# Tuning a minibinder against a Kelch repeat protein

The target is a Kelch repeat-containing protein from Didymodactylos carnosus, or possibly one domain of it.

Target sequence: MFDATVTQSLDQSDELYIVGGYTSSINKIWRKILKSDLKAKKNQWVELPNFTIPLHFASTHMGLSLYNKRLYMFSGQLDYGCGPATHACAYLNLKTMQWIKLPDLPEARYASRVIISNDFVHLFGGTKPDRITPAFDYWILNLNLTDEGWLNGPSMPETGDHG

Starting minibinder, 90 residues: GRRVHLVELPDGSVQATVDAGFHDRRPGRTGFVFAAVVQLPGMSDKADEVERAFERFVDRLAEADDEDEAQRALDRLVDDLRAIRAADDN

Modelled complex:
Amino acid sequence: MFDATVTQSLDQSDELYIVGGYTSSINKIWRKILKSDLKAKKNQWVELPNFTIPLHFASTHMGLSLYNKRLYMFSGQLDYGCGPATHACAYLNLKTMQWIKLPDLPEARYASRVIISNDFVHLFGGTKPDRITPAFDYWILNLNLTDEGWLNGPSMPETGDHG
Amino acid sequence: GRRVHLVELPDGSVQATVDAGFHDRRPGRTGFVFAAVVQLPGMSDKADEVERAFERFVDRLAEADDEDEAQRALDRLVDDLRAIRAADDN
């Protein structure tokens, strides 16, 4: 009994979020989230209301995922240029516009890959804090038991591709 | 490593994420560095086209020198995604 695809509406969820970033030529950091509605007749980028990414969360190169009306951000880079990595993780609740802190990663990562399914976060890949060494760890967070923190998952063949 | 990652979800939607700039191998760094995520219900059969649209976006953004050029790259991504959606609806 699985019928997930028959109820999809082209009127829902076709949204694009641009998260944070910086301009390297003038060292300007963008701590904003922009949203575009792909169904709108005219393209219009809007800043989410009253929203700035808090300073202790990454400005870019974070692991990024949407799940259950939450915009998840995992680790990533502080500052512009070759800024340091942060362990910090959080999500923005898109219904309330409130940030909720998640447990820090065991080690910081740049540009990690994230998949969220069945209330589990699967985080893998990316680059270690030296900005050069590929990461091979696979970490899992149970979103219903976040106090337990991140756990090691089994090895993932795709992490060996240095992505 | 890849700059664009796609996940095809069980409900037939596609989630694409991109990290423009970190894995860019071009000389110098891009003028703009972003992370982006999109959720596209009902487009799992168009995943390759979505990935190509994001790859073009990353390439355009890497060449952008100011906010106007970056904005045009973002607008073109939206136009590309709309075109993929419109073809699917026919």
């Amino acid at each position: 009994m699985f019928d997930a695809t028959v109820t999809q509406s082209l009127d829902q969820s076709d949204e694009l979020y641009i998260v944070g970033g910086y301009t390297s030529s003038i060292n300007k950091i963008w701590r904003k989230i922009l949203k575009s509605d792909l169904k709108a007749k005219k393209n219009q980028w809007v800043e989410l209301p009253n929203f700035t990414i808090p300073l202790h969360f990454a400005s870019t190169h974070m692991g990024l995922s949407l799940y259950n009306k939450r915009l998840y951000m995992f680790s990533g880079q502080l500052d512009y240029g070759c800024g340091p990595a942060t362990h910090a993780c959080a999500y923005l609740n898109l219904k309330t516009m409130q940030w909720i802190k998640l447990p820090d990663l065991p080690e910081a990562r740049y540009a990690s890959r994230v998949i969220i399914s069945n209330d589990f976060v699967h985080l893998f890949g990316g680059t270690k804090p030296d900005r050069i060494t590929p990461a091979f760890d696979y970490w899992i967070l149970n979103l219903n038991l976040t106090d337990e923190g991140w756990l090691n998952g089994p090895s993932m063949p795709e992490t060996g591709d240095h992505g | 490593g890849r700059r664009v990652h796609l996940v095809e979800l069980p409900d037939g939607s596609v989630q694409a994420t991109v990290d423009a700039g970190f894995h860019d191998r071009r000389p110098g760094r891009t003028g703009f560095v972003f992370a982006a995520v999109v959720q596209l219900p009902g487009m799992s059969d168009k995943a390759d086209e979505v990935e190509r649209a994001f790859e073009r976006f990353v390439d355009r953004l890497a060449e952008a020198d100011d906010e106007d050029e970056a904005q045009r790259a973002l607008d073109r991504l939206v136009d590309d995604l709309r075109a993929i959606r419109a073809a699917d609806d026919n």

The binder's third strand pairs backbone to backbone with the target along Glu15, Tyr17, Val19 and Tyr22. Its second strand reaches target His61, Ser65 and Leu66, while its second helix lies against target Leu38, Asn43 and Trp45.

Every structure and binding effect here is a computational prediction, with no experimental measurement behind it. Each trial mutates the parent, meaning the best design so far, and is compared with it.

## Trial 1: F32V and V38I

Would F32V with V38I compromise the binder's hold?

Result: Unlikely; the predicted hold stays about the same, and the parent is kept.

On the third strand, Val32 gives up the phenylalanine's contact with target Trp30 and only grazes Thr23. Ile38 reaches beyond target Leu16 to Glu15 and Leu38, so loss and gain may cancel.

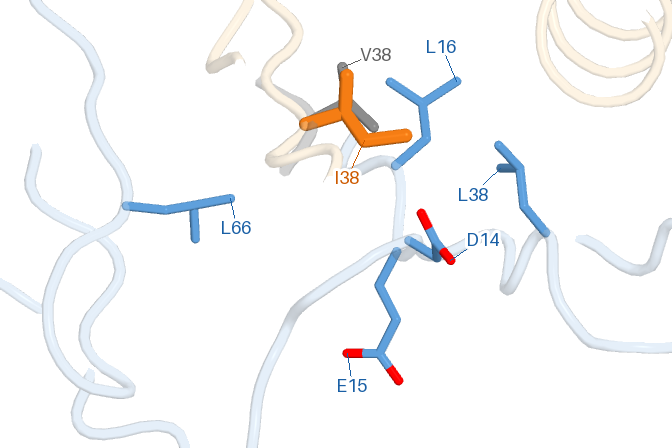
V38I, with the old side chain gray, the new one orange, and target residues including Glu15, Leu16 and Leu38 blue. Each close-up shows one of several predicted models, with close polar atoms joined by dashes; some don't hold up in repeat predictions, and the text doesn't count them.

## Trial 2: A36Y and L74Y

Does binding get worse or better with A36Y and L74Y?

Result: Worse, by prediction, so both are dropped.

Strand residue Tyr36 presses against target Ile18, which alanine only brushed, and helix residue Tyr74 keeps leucine's partners, target Ile18 and Trp45. Binder Phe22 and Phe32 lose contacts. Two large rings may crowd this patch.

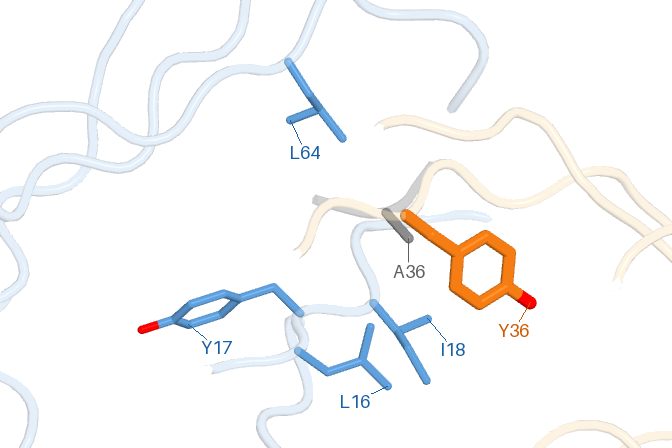
A36Y beside target Leu16, Tyr17, Ile18 and Leu64.

## Trial 3: Q15L

Should we worry about Q15L?

Result: No, it seems to leave predicted binding alone. The parent stays.

On the second strand, Gln15 hydrogen-bonds to target Ser65 and the Leu66 backbone, which leucine's hydrocarbon side chain cannot do. New contacts, including a bond from binder Thr30 to target Ser25, may compensate.

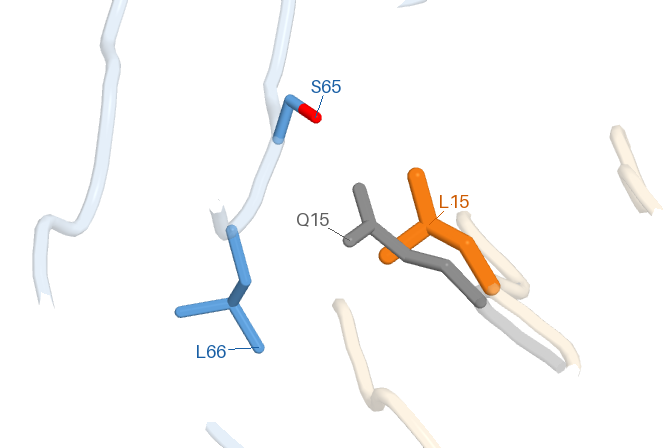
Q15L beside target Ser65 and Leu66.

## Trial 4: Q71Y, L74V and V78I

Would Q71Y, L74V and V78I loosen the binder's grip?

Result: Probably not; the modelled grip hardly changes, and none is carried forward.

All three lie on the second helix. Tyr71 finds target Leu34, Val74 still meets target Ile18 and Trp45, and Ile78 adds target Leu16. The third strand loses some contact, perhaps offsetting these additions.

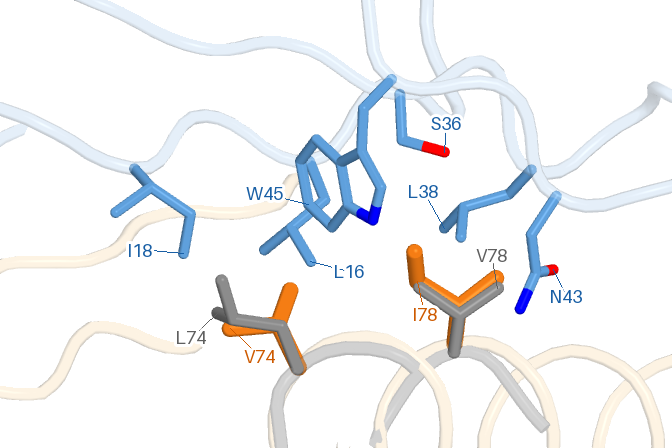
V78I and L74V among target Leu16, Ile18, Leu38, Asn43 and Trp45.

## Trial 5: G1Y, H5Y and R29Y

Is binding worse or better with G1Y, H5Y and R29Y?

Result: Worse is the prediction, so the parent remains.

At the binder's N-terminus, Tyr1 gains a hydrogen bond to target His61, while binder Phe22 loses touch with His61. First-strand Tyr5 rests against target Arg113 as histidine did, and loop residue Tyr29 finds no lasting partner. These contacts don't clearly explain the decline.

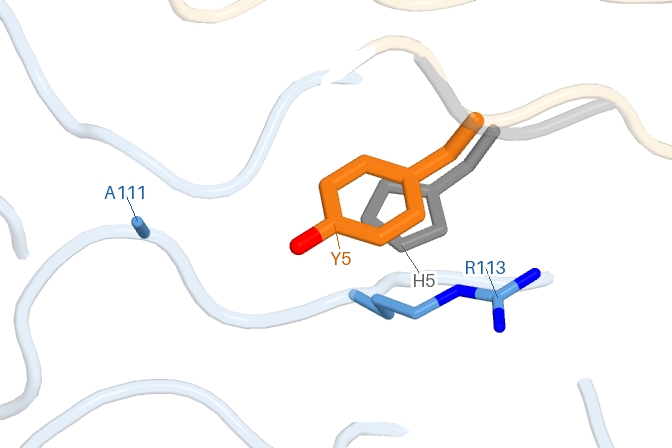
H5Y beside target Ala111 and Arg113.

## Trial 6: V37I

Is V37I a cause for concern?

Result: No, it is predicted to enhance binding, and this design becomes the parent.

This third-strand position keeps its backbone bond to target Tyr17 and its packing against Tyr17, Leu64 and Leu66, and now also meets Ser65. Isoleucine retains valine's strand-friendly branching, and its extra carbon plausibly fills this largely hydrophobic patch better.

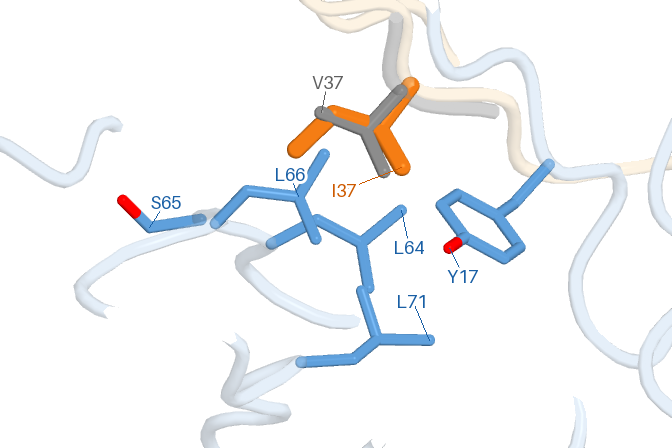
V37I among target Tyr17, Leu64, Ser65 and Leu66.

## Trial 7: L6E and A47G

Would L6E with A47G weaken the hold?

Result: Unlikely; the computed hold is much the same, and neither is kept.

Position 6 on the binder's first strand and position 47 on its first helix make no persistent target contact before or after, which probably explains the indifference.

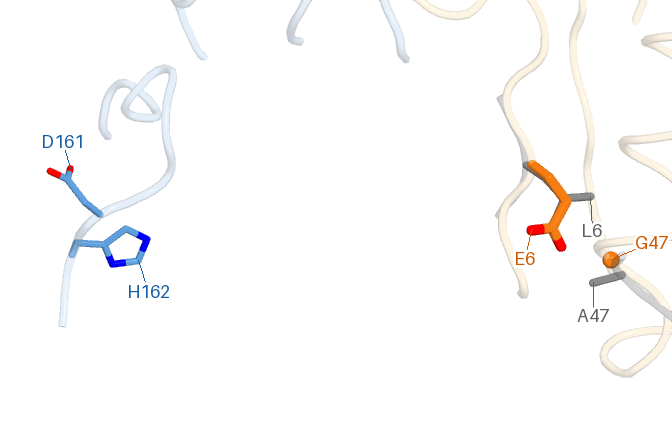
L6E and A47G, shown with target Asp161 and His162.

## Trial 8: V33S, A35N and P41S

Which way does binding go with V33S, A35N and P41S?

Result: It is predicted to improve, and all three join Ile37 in the parent.

Ser33 and Asn35 preserve the third strand's backbone pairing and add hydrogen bonds to target Thr60, which valine and alanine side chains cannot offer. Asn35 also bonds to the target's His61 backbone and touches Met62. In the following loop, Ser41 trades proline's packing for a backbone bond to target Asp14, and binder Gln39 switches its pairing from target Glu15 to Asp14. Better polar matching is a likely reason, though no single mutation can take the credit.

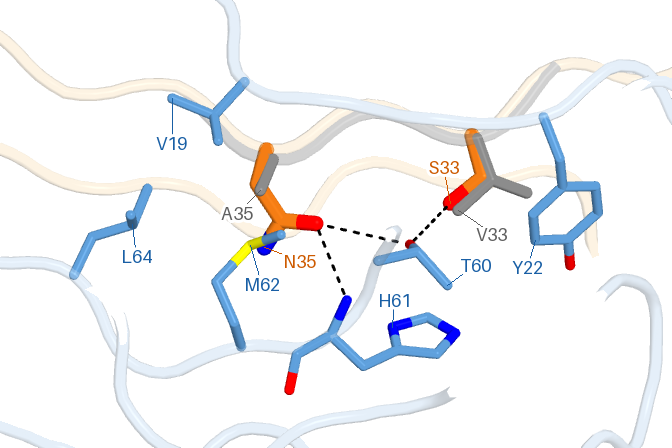
A35N and V33S near target Val19, Tyr22, Thr60, His61 and Met62.

## Trial 9: I37V and D75Q

Should we worry that I37V with D75Q harms binding?

Result: Yes, predicted binding is far worse, and both are discarded.

Back at valine, binder position 37 loses target Ser65. On the second helix, Gln75 bonds to target Asn43, whereas Asp75 bonded to Trp45. Undoing a helpful mutation probably contributes, but the helix change may too.

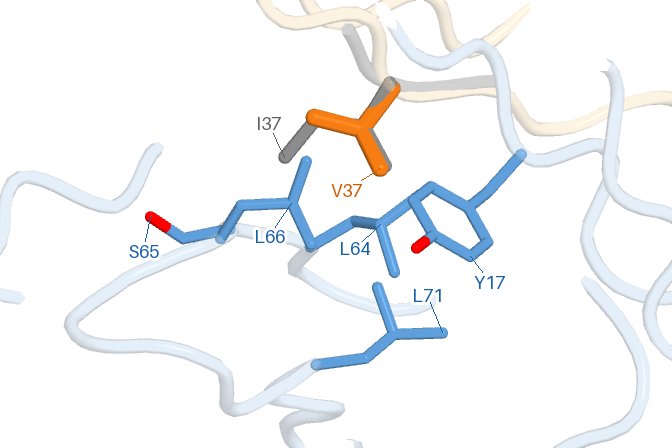
I37V among target Tyr17, Leu64, Ser65 and Leu66.

## Trial 10: Q15E and L81Y

Would Q15E with L81Y compromise the hold?

Result: Unlikely; the hold is predicted to tighten, making this the new parent.

Binder Glu15 keeps glutamine's hydrogen bonds to target Ser65 and Leu66. On the second helix, Tyr81 retains leucine's contact with target Leu38 while also packing against and hydrogen-bonding to Asp14. A ring tipped with a hydroxyl seems well suited to this border between greasy and charged surface, although the two mutations are not separated here.

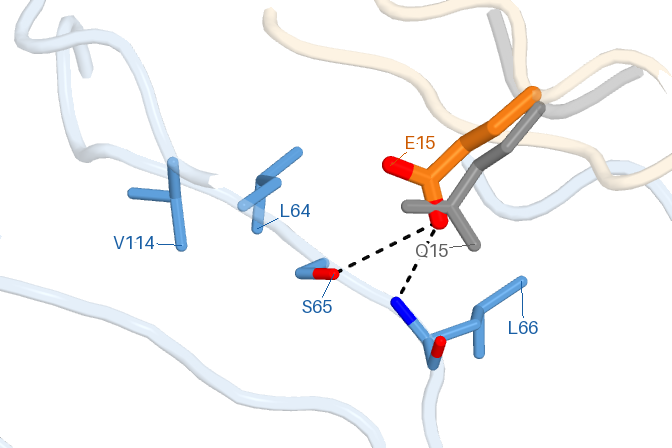
Q15E near target Leu64, Ser65, Leu66 and Val114.

## Trial 11: V78L

Does V78L make binding worse or better?

Result: Worse, according to the prediction, so Val78 stays.

This helix position exchanges contact with target Asn43 for Leu38. Isoleucine was tolerated alongside other mutations in trial 4, so shape may matter more than size: valine and isoleucine branch next to the backbone, leucine farther out.

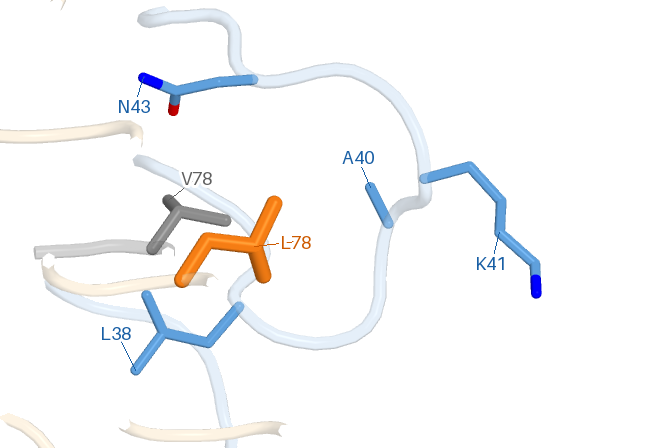
V78L near target Leu38, Ala40, Lys41 and Asn43.

## Trial 12: E15Q, Q39R and Y81L

Are E15Q, Q39R and Y81L grounds for worry?

Result: Yes, binding is predicted to worsen sharply. The parent stands.

Binder Gln15 keeps the bonds to target Ser65 and Leu66. Third-strand Arg39, however, loses glutamine's hydrogen bond and packing with target Leu66, and Leu81 no longer reaches target Asp14. Either loss could matter.

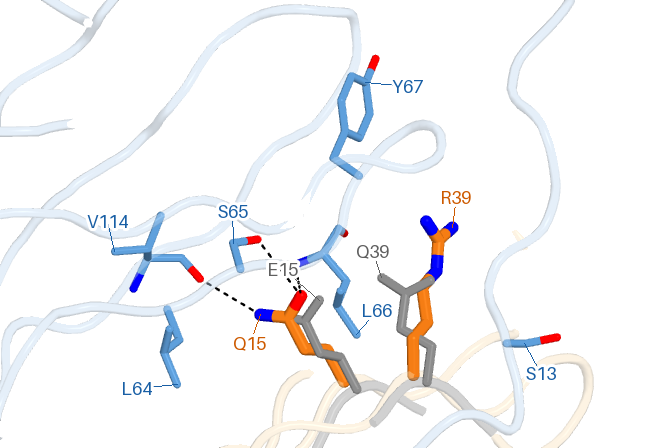
Q39R and E15Q near target Ser13, Ser65, Leu66 and Tyr67.

## Trial 13: E15Q and D24P

Would E15Q with D24P loosen the grip?

Result: Yes, the modelled grip weakens, and neither is kept.

Binder Gln15 preserves glutamate's hydrogen bonds, and loop position 24 has no stable target partner in either form. Elsewhere, binder Gln39 lets go of target Leu66, and Gln71 of target Asn43. Proline may restrict the loop unfavorably, but the contacts don't settle the cause.

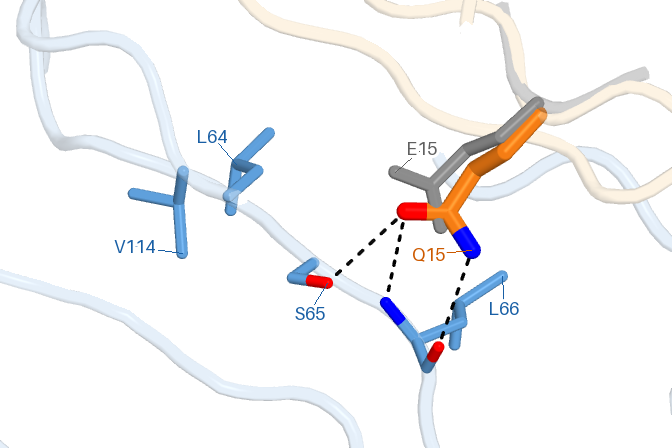
E15Q beside target Leu64, Ser65 and Leu66.

## Trial 14: F22E and Q39R

Is binding worse or better with F22E and Q39R?

Result: Far worse, by prediction, so the parent is unchanged.

Arg39 again loses target Leu66, and its backbone pairing moves from target Asp14 to Glu15. Second-strand Phe22 has no lasting target contact in the parent, and Glu22 only skims target His61 and Arg131. The shifted pairing may contribute, but the size of the drop is hard to explain from contacts.

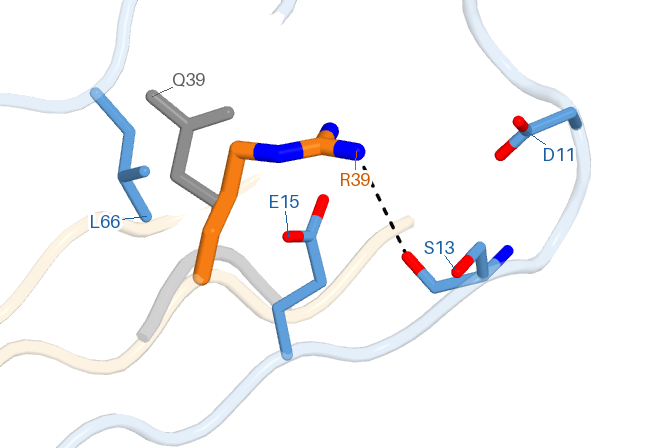
Q39R near target Asp11, Ser13, Glu15 and Leu66.

## Trial 15: S33W, V78N and R85Y

Should S33W, V78N and R85Y concern us?

Result: Yes, computed binding is much weaker, and all three are dropped.

Bulky Trp33 bonds to target His61 in place of serine's partner, Thr60. On the helix, polar Asn78 leaves target Asn43 for Ser36 and Leu38. Tyr85 hydrogen-bonds to target Asp14 but, being uncharged, cannot keep arginine's salt bridge. Binder Gln39 also loses its backbone pairing with Asp14, so several causes are possible.

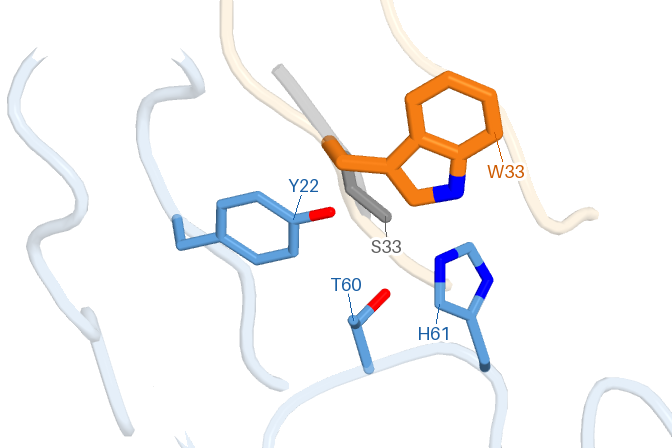
S33W beside target Tyr22, Thr60 and His61.

## Trial 16: Q39R

Would Q39R alone compromise the hold?

Result: Unlikely; the predicted hold is about the same, and the parent keeps Gln39.

Arginine gives up target Leu66 but preserves the backbone bond to Asp14. The large declines in trials 12 and 14 therefore probably depend on the accompanying mutations, alone or combined with Arg39.

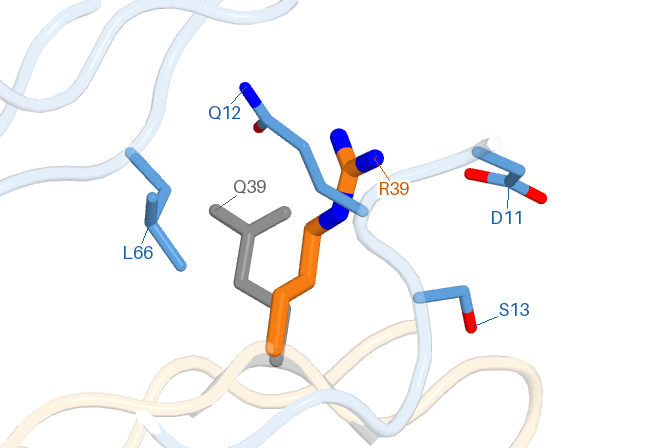
Q39R near target Asp11, Gln12, Ser13 and Leu66.

## Trial 17: E15Q and D45S

Does binding get worse or better with E15Q and D45S?

Result: Most likely neither, the prediction says, so the parent stays.

Binder Gln15 bonds to target Ser65 and Leu66 as glutamate does, while loop position 45 has no regular partner either way. Binder Gln39 loses target Leu66 at no apparent cost. This points indirectly to Tyr81 in trial 10, its removal in trial 12, and Pro24 in trial 13 as the more influential changes.

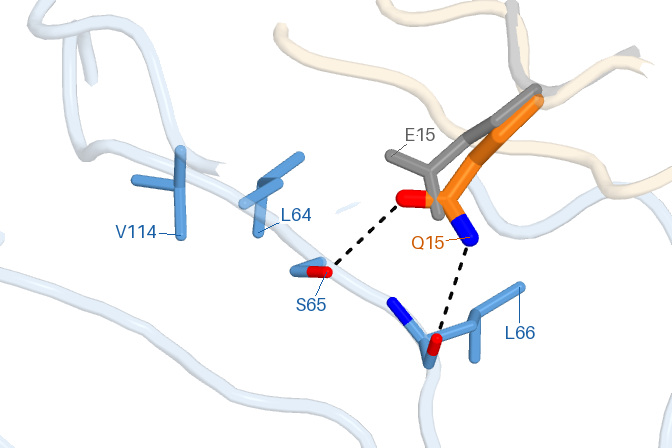
E15Q near target Ser65, Leu66 and Val114.

## The final design

The best design comes from trial 10. It carries Q15E, V33S, A35N, V37I, P41S and L81Y, and is predicted to bind far better than the start, with a confidently modelled interface.

Final sequence: GRRVHLVELPDGSVEATVDAGFHDRRPGRTGFSFNAIVQLSGMSDKADEVERAFERFVDRLAEADDEDEAQRALDRLVDDYRAIRAADDN

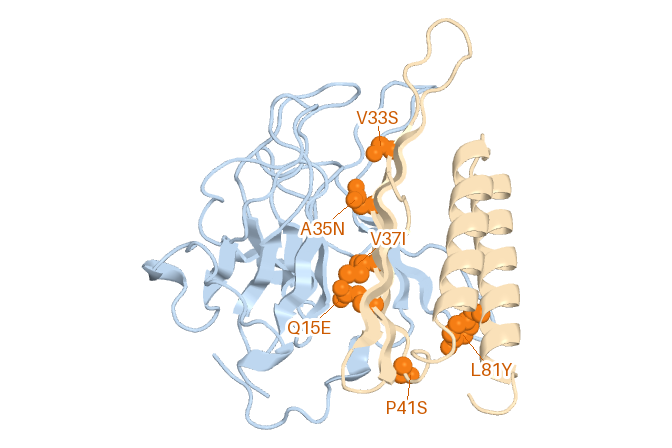
The final complex, with the target pale blue, the binder pale orange, and side chains that differ from the start as orange spheres.

## What this target wants from a binder

The predictions favor a strand whose backbone pairs with the target at binder positions 33, 35, 37 and 39, with side chains matched to the surface alongside. Isoleucine at 37, against target Leu64, Ser65 and Leu66, is the only gain isolated by a single mutation. Near target Thr60, the models favor compact hydrogen-bonding residues, Ser33 and Asn35, which arrived together with Ser41.

On the second helix, the favored arrangement has aliphatic residues at 74 and 78, aspartate at 75, and Tyr81 and Arg85 engaging target Asp14 through a hydrogen bond and a salt bridge. Binder position 15 appears forgiving, and 39 accepts glutamine or arginine.

The predictions argue against leucine at binder position 78. With less certainty, because the mutations came in groups, they also discourage paired tyrosines at 36 and 74, tryptophan at 33, and removing the charge at 85. Glutamate at 22 and proline at 24 are suspect too, so even positions that scarcely meet the target deserve care.